# Designing an antibody against DDX59

The target is the human probable ATP-dependent RNA helicase DDX59.

Target sequence: NVRQIILWVEDPAKKKKLFEILNDKKLFKPPVLVFVDCKLGADLLSEAVQKITGLKSISIHSEKSQIERKNILKGLLEGDYEVVVSTGVLGRGLDLISVRLVVNFDMPSSMDEYVHQIGRVGRLGQNGTAITFINNNSKRLFWDIAKRVKPTGSILPPQLLNSP

Starting heavy and light variable domains, each numbered sequentially: VH: QVQLQESGPGLVKPSQTLSLTCTVSGYTFTDYWIHWVRQAPGQGLEWMGIINPSGGYTSYAQKFKDRLTISKDTSKNQVVLTMTNMDPVDTATYYCARLDFDFYGEYFDYWGHGTLVTVSS VL: DIVMTQTPLSLPVTPGEPASISCRASQSVSRYLAWYQQKPGQAPRLLIYDASNRATGIPPRFSGSGYGTDFTLTINNIESEDAAYYFCQQRSDYPLTFGEGTKVEIK

The two are predicted to dock like this:
Amino acid sequence: NVRQIILWVEDPAKKKKLFEILNDKKLFKPPVLVFVDCKLGADLLSEAVQKITGLKSISIHSEKSQIERKNILKGLLEGDYEVVVSTGVLGRGLDLISVRLVVNFDMPSSMDEYVHQIGRVGRLGQNGTAITFINNNSKRLFWDIAKRVKPTGSILPPQLLNSP
Amino acid sequence: QVQLQESGPGLVKPSQTLSLTCTVSGYTFTDYWIHWVRQAPGQGLEWMGIINPSGGYTSYAQKFKDRLTISKDTSKNQVVLTMTNMDPVDTATYYCARLDFDFYGEYFDYWGHGTLVTVSS
Amino acid sequence: DIVMTQTPLSLPVTPGEPASISCRASQSVSRYLAWYQQKPGQAPRLLIYDASNRATGIPPRFSGSGYGTDFTLTINNIESEDAAYYFCQQRSDYPLTFGEGTKVEIK
């Protein structure tokens, strides 16, 4: 069971909003997966998370070797990392990871990807939260997002609901 | 005041190894990633590779992976580019640049002045 | 590697008028597109980062737009000092590839 929260966040404000979430004792429940749409951005953001919050953070994406990715996922399962920043779904290993909080720092390019990413939360009967940052860059998905999230009872941003 | 300065030989013979040093000042060396970009005379910019000075992570363009190494010397605030088996087509101005990531401010991008390396017999 | 294609490669301009340069990526780079200006004998100078944000000290006549694969640098009210080469660079995926460049000339 996944609580889906959609927040309107302009691109320059995304980093600040992420740090607010990670410092919020009610929302932050490690391990946390953060999804971005940029490999360089994943590397930089994970470093910023560690420097600013002190949380053990690392990035994972396809530029890293398969052995390296496997070791990172093992470390996440064993508690060596509190925050992992990822560029989407990285195969079967990530599919087996269950977390308490997912943050879509960048909205995925398709609703299929969105569903897959929030599916990292709440597996094996655990409840969890998925928070997604959205703005006009994902305008073509607004209808699909509203259609999926509105029935869950979550309050959607007015900027999304009032978009033509 | 942030400064990056490339140094190294201006002339290298074919098949020899090039070593260029990027010396930085005006900021904490390990806080920012450094990349190398080259530009052949009269041509565009070519990204070569990047290093995180904090942990030594590197990534290289596929074209250069077999002969390029980027390393660091934290005690000297230096990043070093080493490229083996130089060829006349590698003649270019080589730049180091700081990849700027500023959580609370505007992004800045700082470049060295470049150093021309000519590969010729 | 993501291929960045710039058009035009040469752009004659008249002072006081607007000019536009297009950059197309072979796959989506989201917002992670930078524009640089380079004058002869100098290092590149960052103009625009994240598609539309002006770097510090860049005059407001420079603006950027786009998302995904299609990006535009616009120079309003061209001045003589704007004659230079202009390059886009994607910062989404390694290697961080550049476009071929556009030579802007006063004419």

All structures and effects on binding described here are computed predictions, not measurements.

## Candidate 1

Is heavy Asp100His + Phe101Trp + Glu106Tyr worth synthesizing for tighter binding?

Result: Likely yes. Predicted binding improves, making this the best design so far.

In CDR-H3, heavy Trp101 keeps phenylalanine's contacts with target Lys15, Leu44 and Ala48 and also reaches Phe19 and Ile52. Heavy Tyr106 meets target Lys15, Gly41 and Leu44, where glutamate had no stable contact. Neither residue at heavy position 100 engages the target. Covering more nonpolar surface may help, but no single change can be credited.

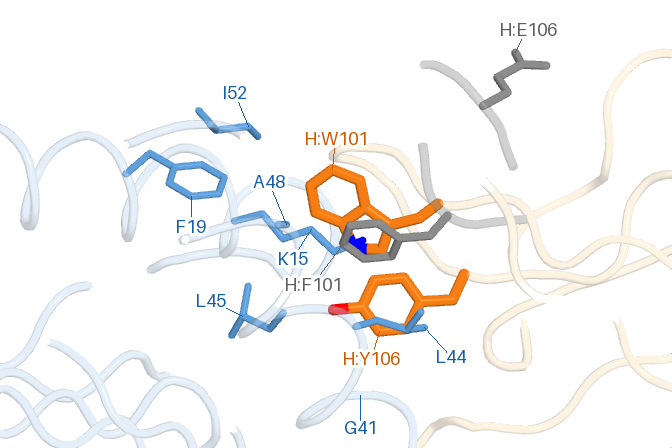
Heavy Phe101Trp + Glu106Tyr, with old side chains gray, new ones orange, and target residues including Lys15, Phe19 and Leu44 blue. These views use one predicted model apiece and draw its polar contacts as dashes; the discussion ignores those that don't recur across predictions.

## Candidate 2

Tighter or looser binding after heavy Trp101Phe + Tyr104Ser + Tyr106Gln?

Result: Neither, really, in the prediction, so the changes are not kept.

All three side chains shrink. Heavy Phe101 gives up target Phe19 and Ile52 but adds Leu45, heavy Ser104 only grazes target Pro12, and heavy Gln106 retains just target Leu44. A hydrogen bond gained between heavy Ser59 and target Glu63 may partly compensate.

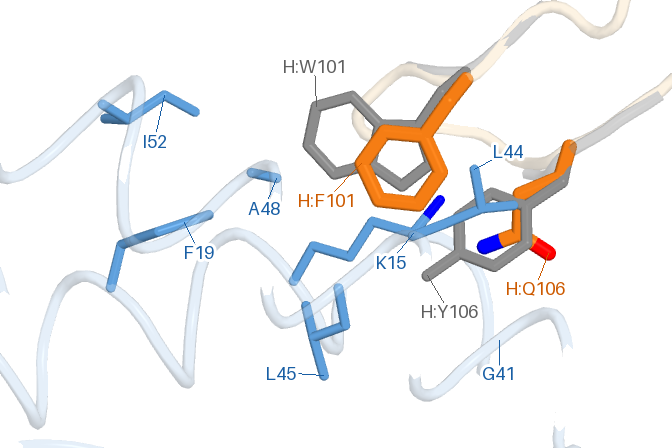
Heavy Trp101Phe + Tyr106Gln near target Lys15, Phe19 and Leu44.

## Candidate 3

Should I prioritize heavy Ser54Tyr + light Tyr94His?

Result: No. Predicted binding falls sharply, and candidate 1 stays ahead.

Beforehand, light Tyr94 in CDR-L3 lies against target Lys39, Leu40 and Glu63 and hydrogen-bonds to Asp43, while heavy Ser54 in CDR-H2 brushes target Glu47. The variant cannot be placed reliably on the target, so its contacts are unknown. Losing the tyrosine, adding bulk in CDR-H2, or both could be responsible.

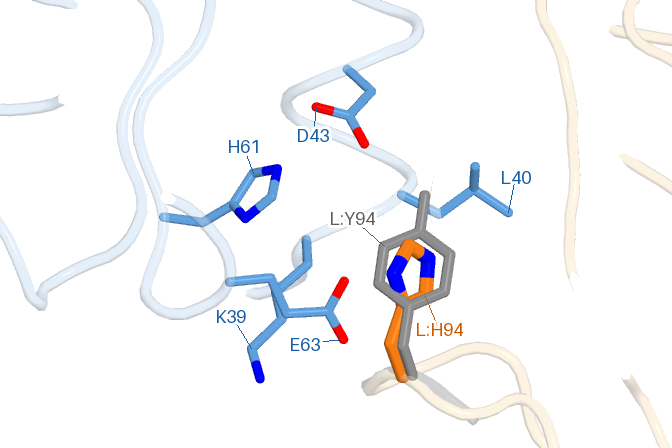
Light Tyr94His with target Lys39, Leu40, Asp43 and Glu63.

## Candidate 4

What does heavy Tyr104Ser + Gly105Asp do to affinity?

Result: It reduces predicted affinity and is set aside.

Heavy Ser104 still touches target Pro12, but heavy Asp105 loses glycine's backbone hydrogen bond to target Lys15 and forms no salt bridge in return. Salt bridges to target Lys51 and Asp106 also disappear. The loop may need glycine's flexibility.

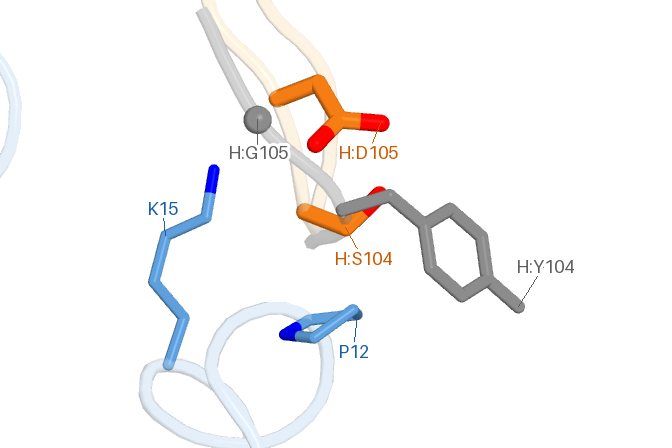
Heavy Tyr104Ser + Gly105Asp beside target Pro12 and Lys15.

## Candidate 5

Should heavy Trp101Phe + heavy Tyr104Ser + light Arg91Ser be avoided?

Result: No, it boosts predicted binding and becomes the best design so far.

Heavy Phe101 lets go of target Phe19 and Ile52, and heavy Ser104 leaves target Pro12. In CDR-L3, light Ser91 only skims target Leu40, where arginine rested. Heavy Tyr106 picks up that leucine, but contacts are mostly lost, so they do not readily explain the gain.

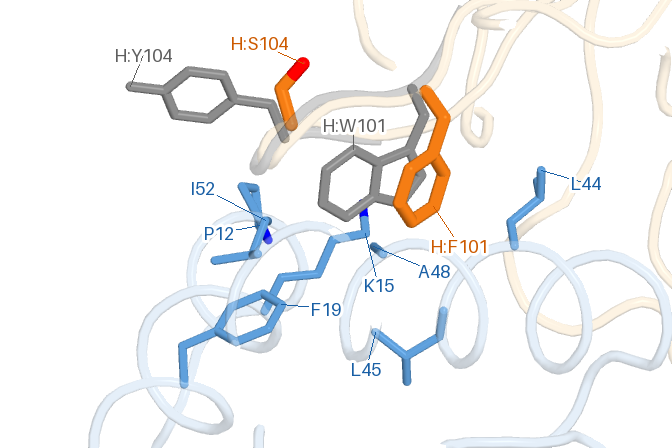
Heavy Trp101Phe + Tyr104Ser near target Pro12, Lys15 and Leu44.

## Candidate 6

Does light Asp50Glu + Ser91Arg bind less well than the best design so far?

Result: Yes, it is predicted to, and candidate 5 stays.

Light position 50, in CDR-L2, makes no lasting contact with either acidic side chain. Light Arg91, like serine, only grazes target Cys38 and Leu40. The contacts leave this decline unexplained.

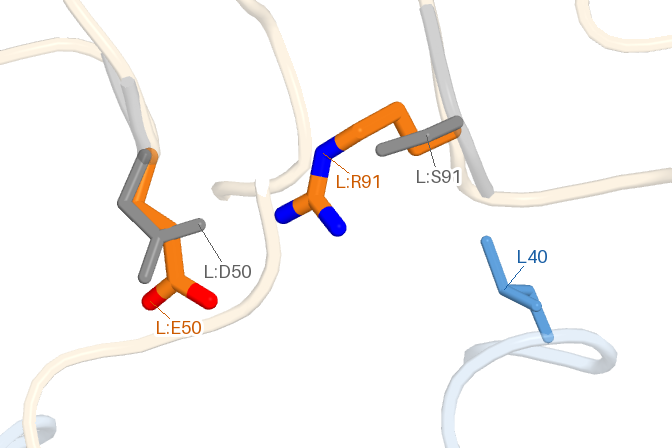
Light Asp50Glu + Ser91Arg with target Leu40.

## Candidate 7

Is heavy His100Asp + heavy Tyr106Phe + light Ser91Arg worth making?

Result: No, it is expected to bind worse and is dropped.

Lacking tyrosine's hydroxyl, heavy Phe106 keeps target Gly41 and Leu44 but loses Leu40. Heavy Phe103 also leaves target Lys16, while contacts at the other two changed positions stay as they were. Thinner packing may contribute.

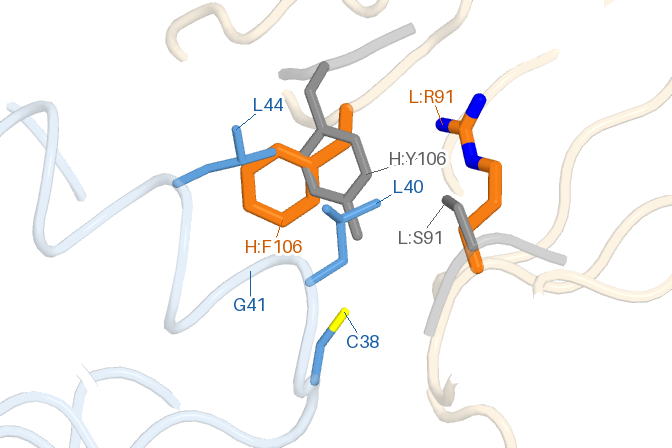
Heavy Tyr106Phe + light Ser91Arg near target Leu40, Gly41 and Leu44.

## Candidate 8

Tighter or looser after heavy Ser59Lys?

Result: Looser, as modelled, so serine stays.

This CDR-H2 position trades a hydrogen bond with target Glu63 for a salt bridge. Meanwhile, heavy Trp33 loses packing against target Leu40 and Asp43, and heavy Phe101 against target Lys15. Despite some gains elsewhere, the longer side chain may unsettle the fit more than a charge pair repays.

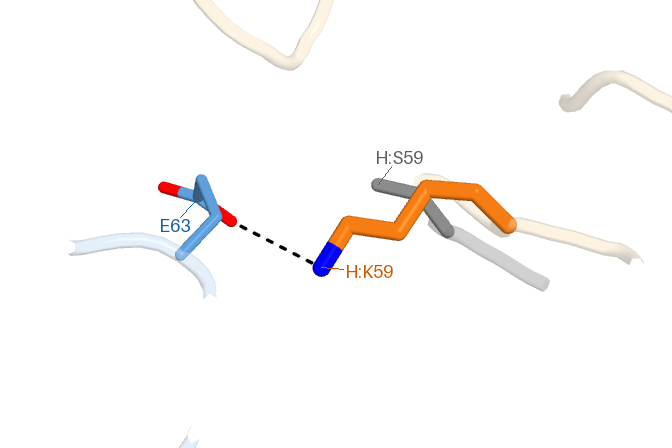
Heavy Ser59Lys beside target Glu63.

## Candidate 9

Does heavy Phe101Trp + light Asn53Lys + light Ser91Arg deserve priority?

Result: No, computed binding falls, leaving candidate 5 in place.

Here heavy Trp101 holds only target Ala48, losing Lys15 and Leu44, so a larger ring does not guarantee more contact. Light Lys53 in CDR-L2 newly brushes target Asp11 and Pro12, and light Arg91 settles against target Leu40. A poorer CDR-H3 fit is a plausible cause.

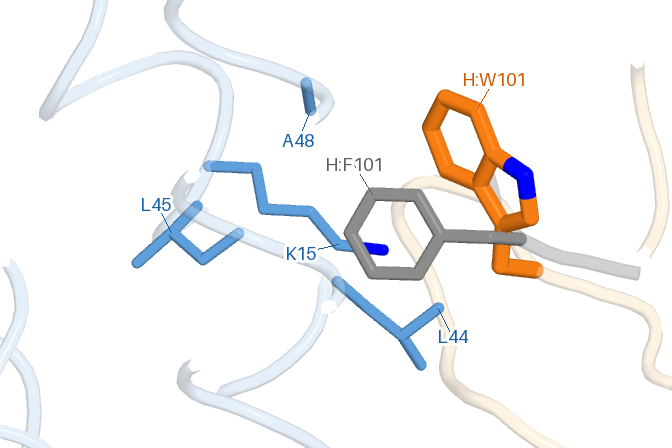
Heavy Phe101Trp with target Lys15, Leu44 and Ala48.

## Candidate 10

What happens to affinity with heavy Tyr106Glu + light Asn53Lys + light Ser91Arg?

Result: Predicted affinity rises, and this becomes the best design so far.

Heavy Glu106 gives up target Leu40 and Gly41, keeps Leu44, and forms a salt bridge with Lys15. Light Lys53 and Arg91 hardly touch the target, while light Tyr32 regains a hydrogen bond to target Asp106. Candidate 9 shares both light changes, suggesting that their CDR-H3 partners, heavy Phe101 and Glu106, matter.

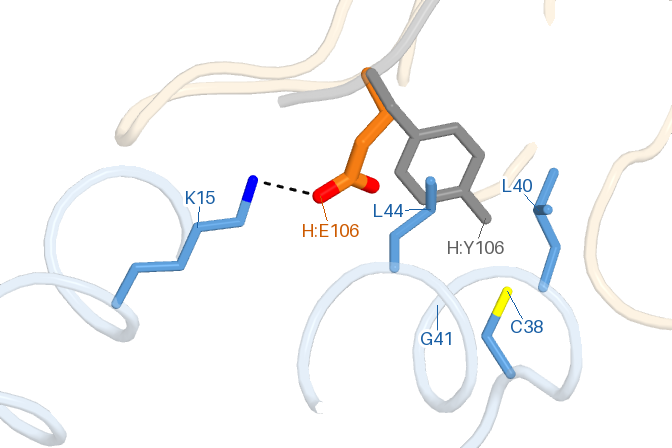
Heavy Tyr106Glu near target Lys15, Leu40 and Leu44.

## Candidate 11

Should light Tyr32Arg be avoided?

Result: Yes, predicted binding drops, so tyrosine stays.

In CDR-L1, light Tyr32 hydrogen-bonds to target Asp37 and Asp106 and rests against Asp37 and Cys38. Arginine forms salt bridges with both aspartates, but neighbouring light Ser30 and Arg31 lose their bonds to them. It may compete for partners that are already well served.

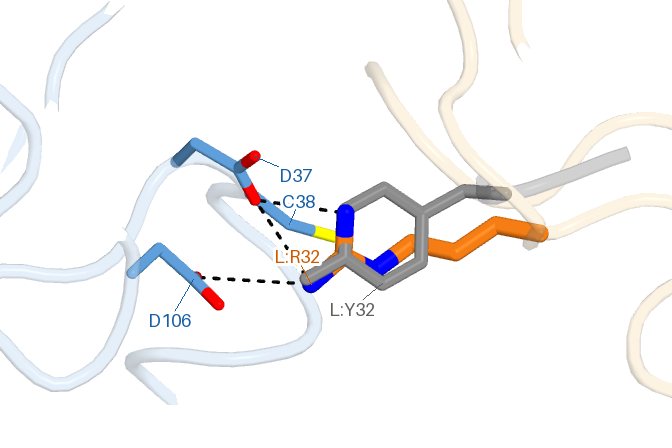
Light Tyr32Arg with target Asp37, Cys38 and Asp106.

## Candidate 12

Does heavy Ile50Phe + Phe101Val bind less well than the best design so far?

Result: Yes, less well in the prediction, and neither change is kept.

Heavy Val101 retains target Leu44 but loses Lys15 and Ala48. In CDR-H2, heavy Phe50 makes only glancing contact, as isoleucine did. Valine is probably too short, though its effect is not isolated.

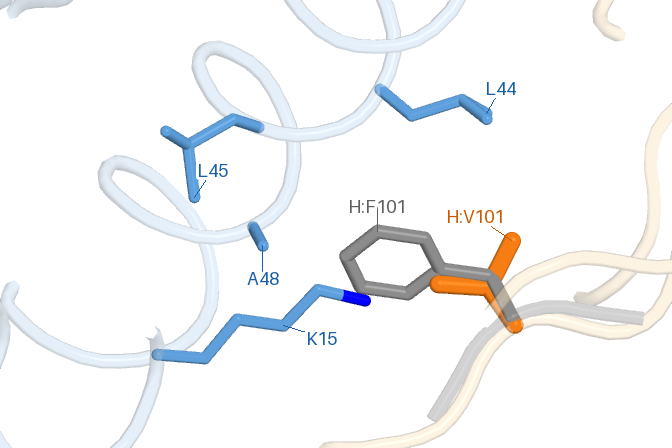
Heavy Phe101Val near target Lys15, Leu44 and Ala48.

## Candidate 13

Is heavy Tyr57His + heavy Phe101Trp + light Ser30Lys worth synthesizing for tighter binding?

Result: Probably not. Predicted binding looks unchanged, so candidate 10 stays.

Heavy Trp101 adds target Ile52, while heavy His57 in CDR-H2 loses faint contacts with target Asp43 and His61. Light Lys30 lies against target Asp37 without serine's hydrogen bond. Gains and losses may cancel.

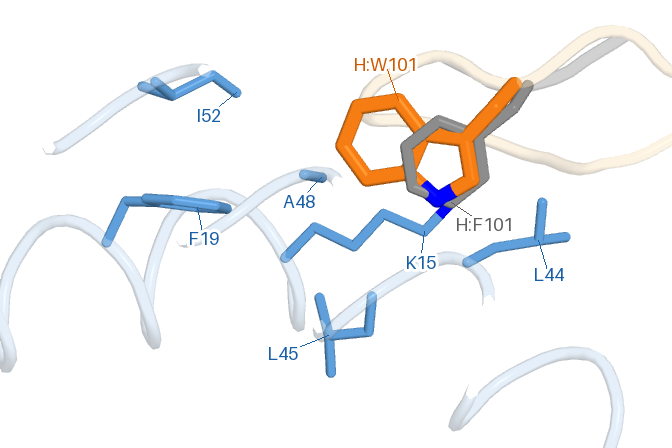
Heavy Phe101Trp with target Lys15, Leu44, Ala48 and Ile52.

## Candidate 14

Tighter or looser after heavy Gly105Asp + heavy Glu106Tyr + light Lys53Asn?

Result: Far looser, as computed, and the changes are discarded.

Heavy Tyr106 replaces the salt bridge to target Lys15 with packing, and heavy Asp105, like glycine, only grazes that lysine. Light Asn53 loses a faint touch on target Pro12. Tyrosine was part of an improvement in candidate 1, whereas heavy Asp105 also accompanied the decline in candidate 4, which casts suspicion on the aspartate.

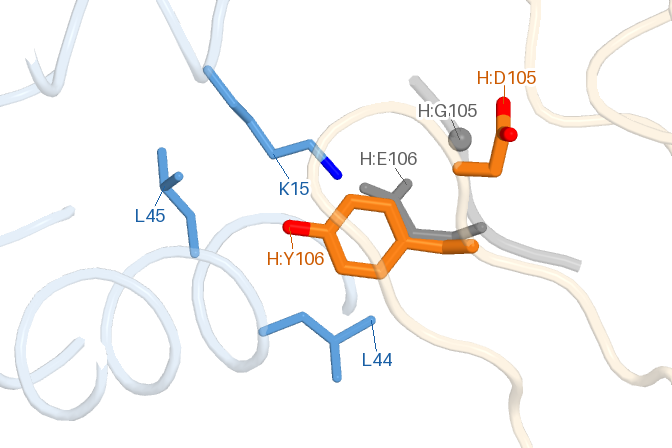
Heavy Gly105Asp + Glu106Tyr near target Lys15, Leu44 and Leu45.

## What DDX59 wants from a binder

The best design overall is candidate 10: VH: QVQLQESGPGLVKPSQTLSLTCTVSGYTFTDYWIHWVRQAPGQGLEWMGIINPSGGYTSYAQKFKDRLTISKDTSKNQVVLTMTNMDPVDTATYYCARLHFDFSGEYFDYWGHGTLVTVSS VL: DIVMTQTPLSLPVTPGEPASISCRASQSVSRYLAWYQQKPGQAPRLLIYDASKRATGIPPRFSGSGYGTDFTLTINNIESEDAAYYFCQQRSDYPLTFGEGTKVEIK

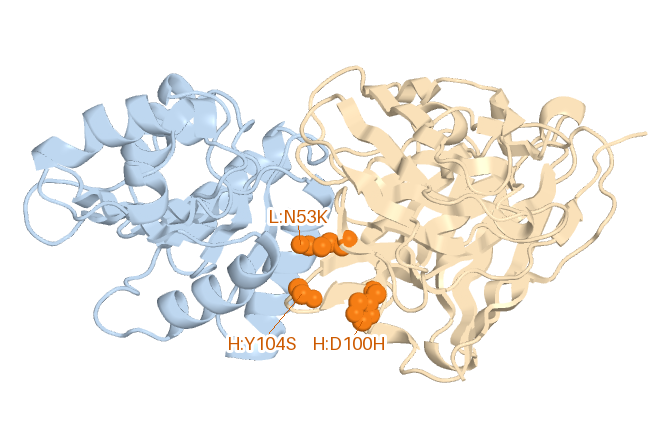
The final complex, with the target pale blue, the binder pale orange and side chains that differ from the start as orange spheres.

This design is predicted to bind far better than the start, yet differs only by heavy Asp100His + heavy Tyr104Ser + light Asn53Lys. None of these makes a firm target contact, so they may act indirectly, through loop shape or overall charge.

The predictions favor nonpolar cover for the target's helical surface. Heavy Trp33 and Leu99 cover target Leu40 and Leu44, and heavy Phe103 covers target Phe19 and Ile52. Heavy position 101 appears to prefer an aromatic ring, with tryptophan offering no consistent advantage over phenylalanine.

Around that core, they favor well-placed polar groups. Heavy Glu106 and light Asp93 pair with target Lys15 and Lys39, respectively, and light Arg31 with target Asp11 and Asp106. Light Tyr32 and Tyr94 combine packing with hydrogen bonds to target aspartates.

The predictions disfavor heavy Ser59Lys and light Tyr32Arg, even though both create salt bridges. Less certainly, because these changes came in combinations, they also argue against heavy Gly105Asp, heavy Ile50Phe + Phe101Val, and heavy Ser54Tyr + light Tyr94His.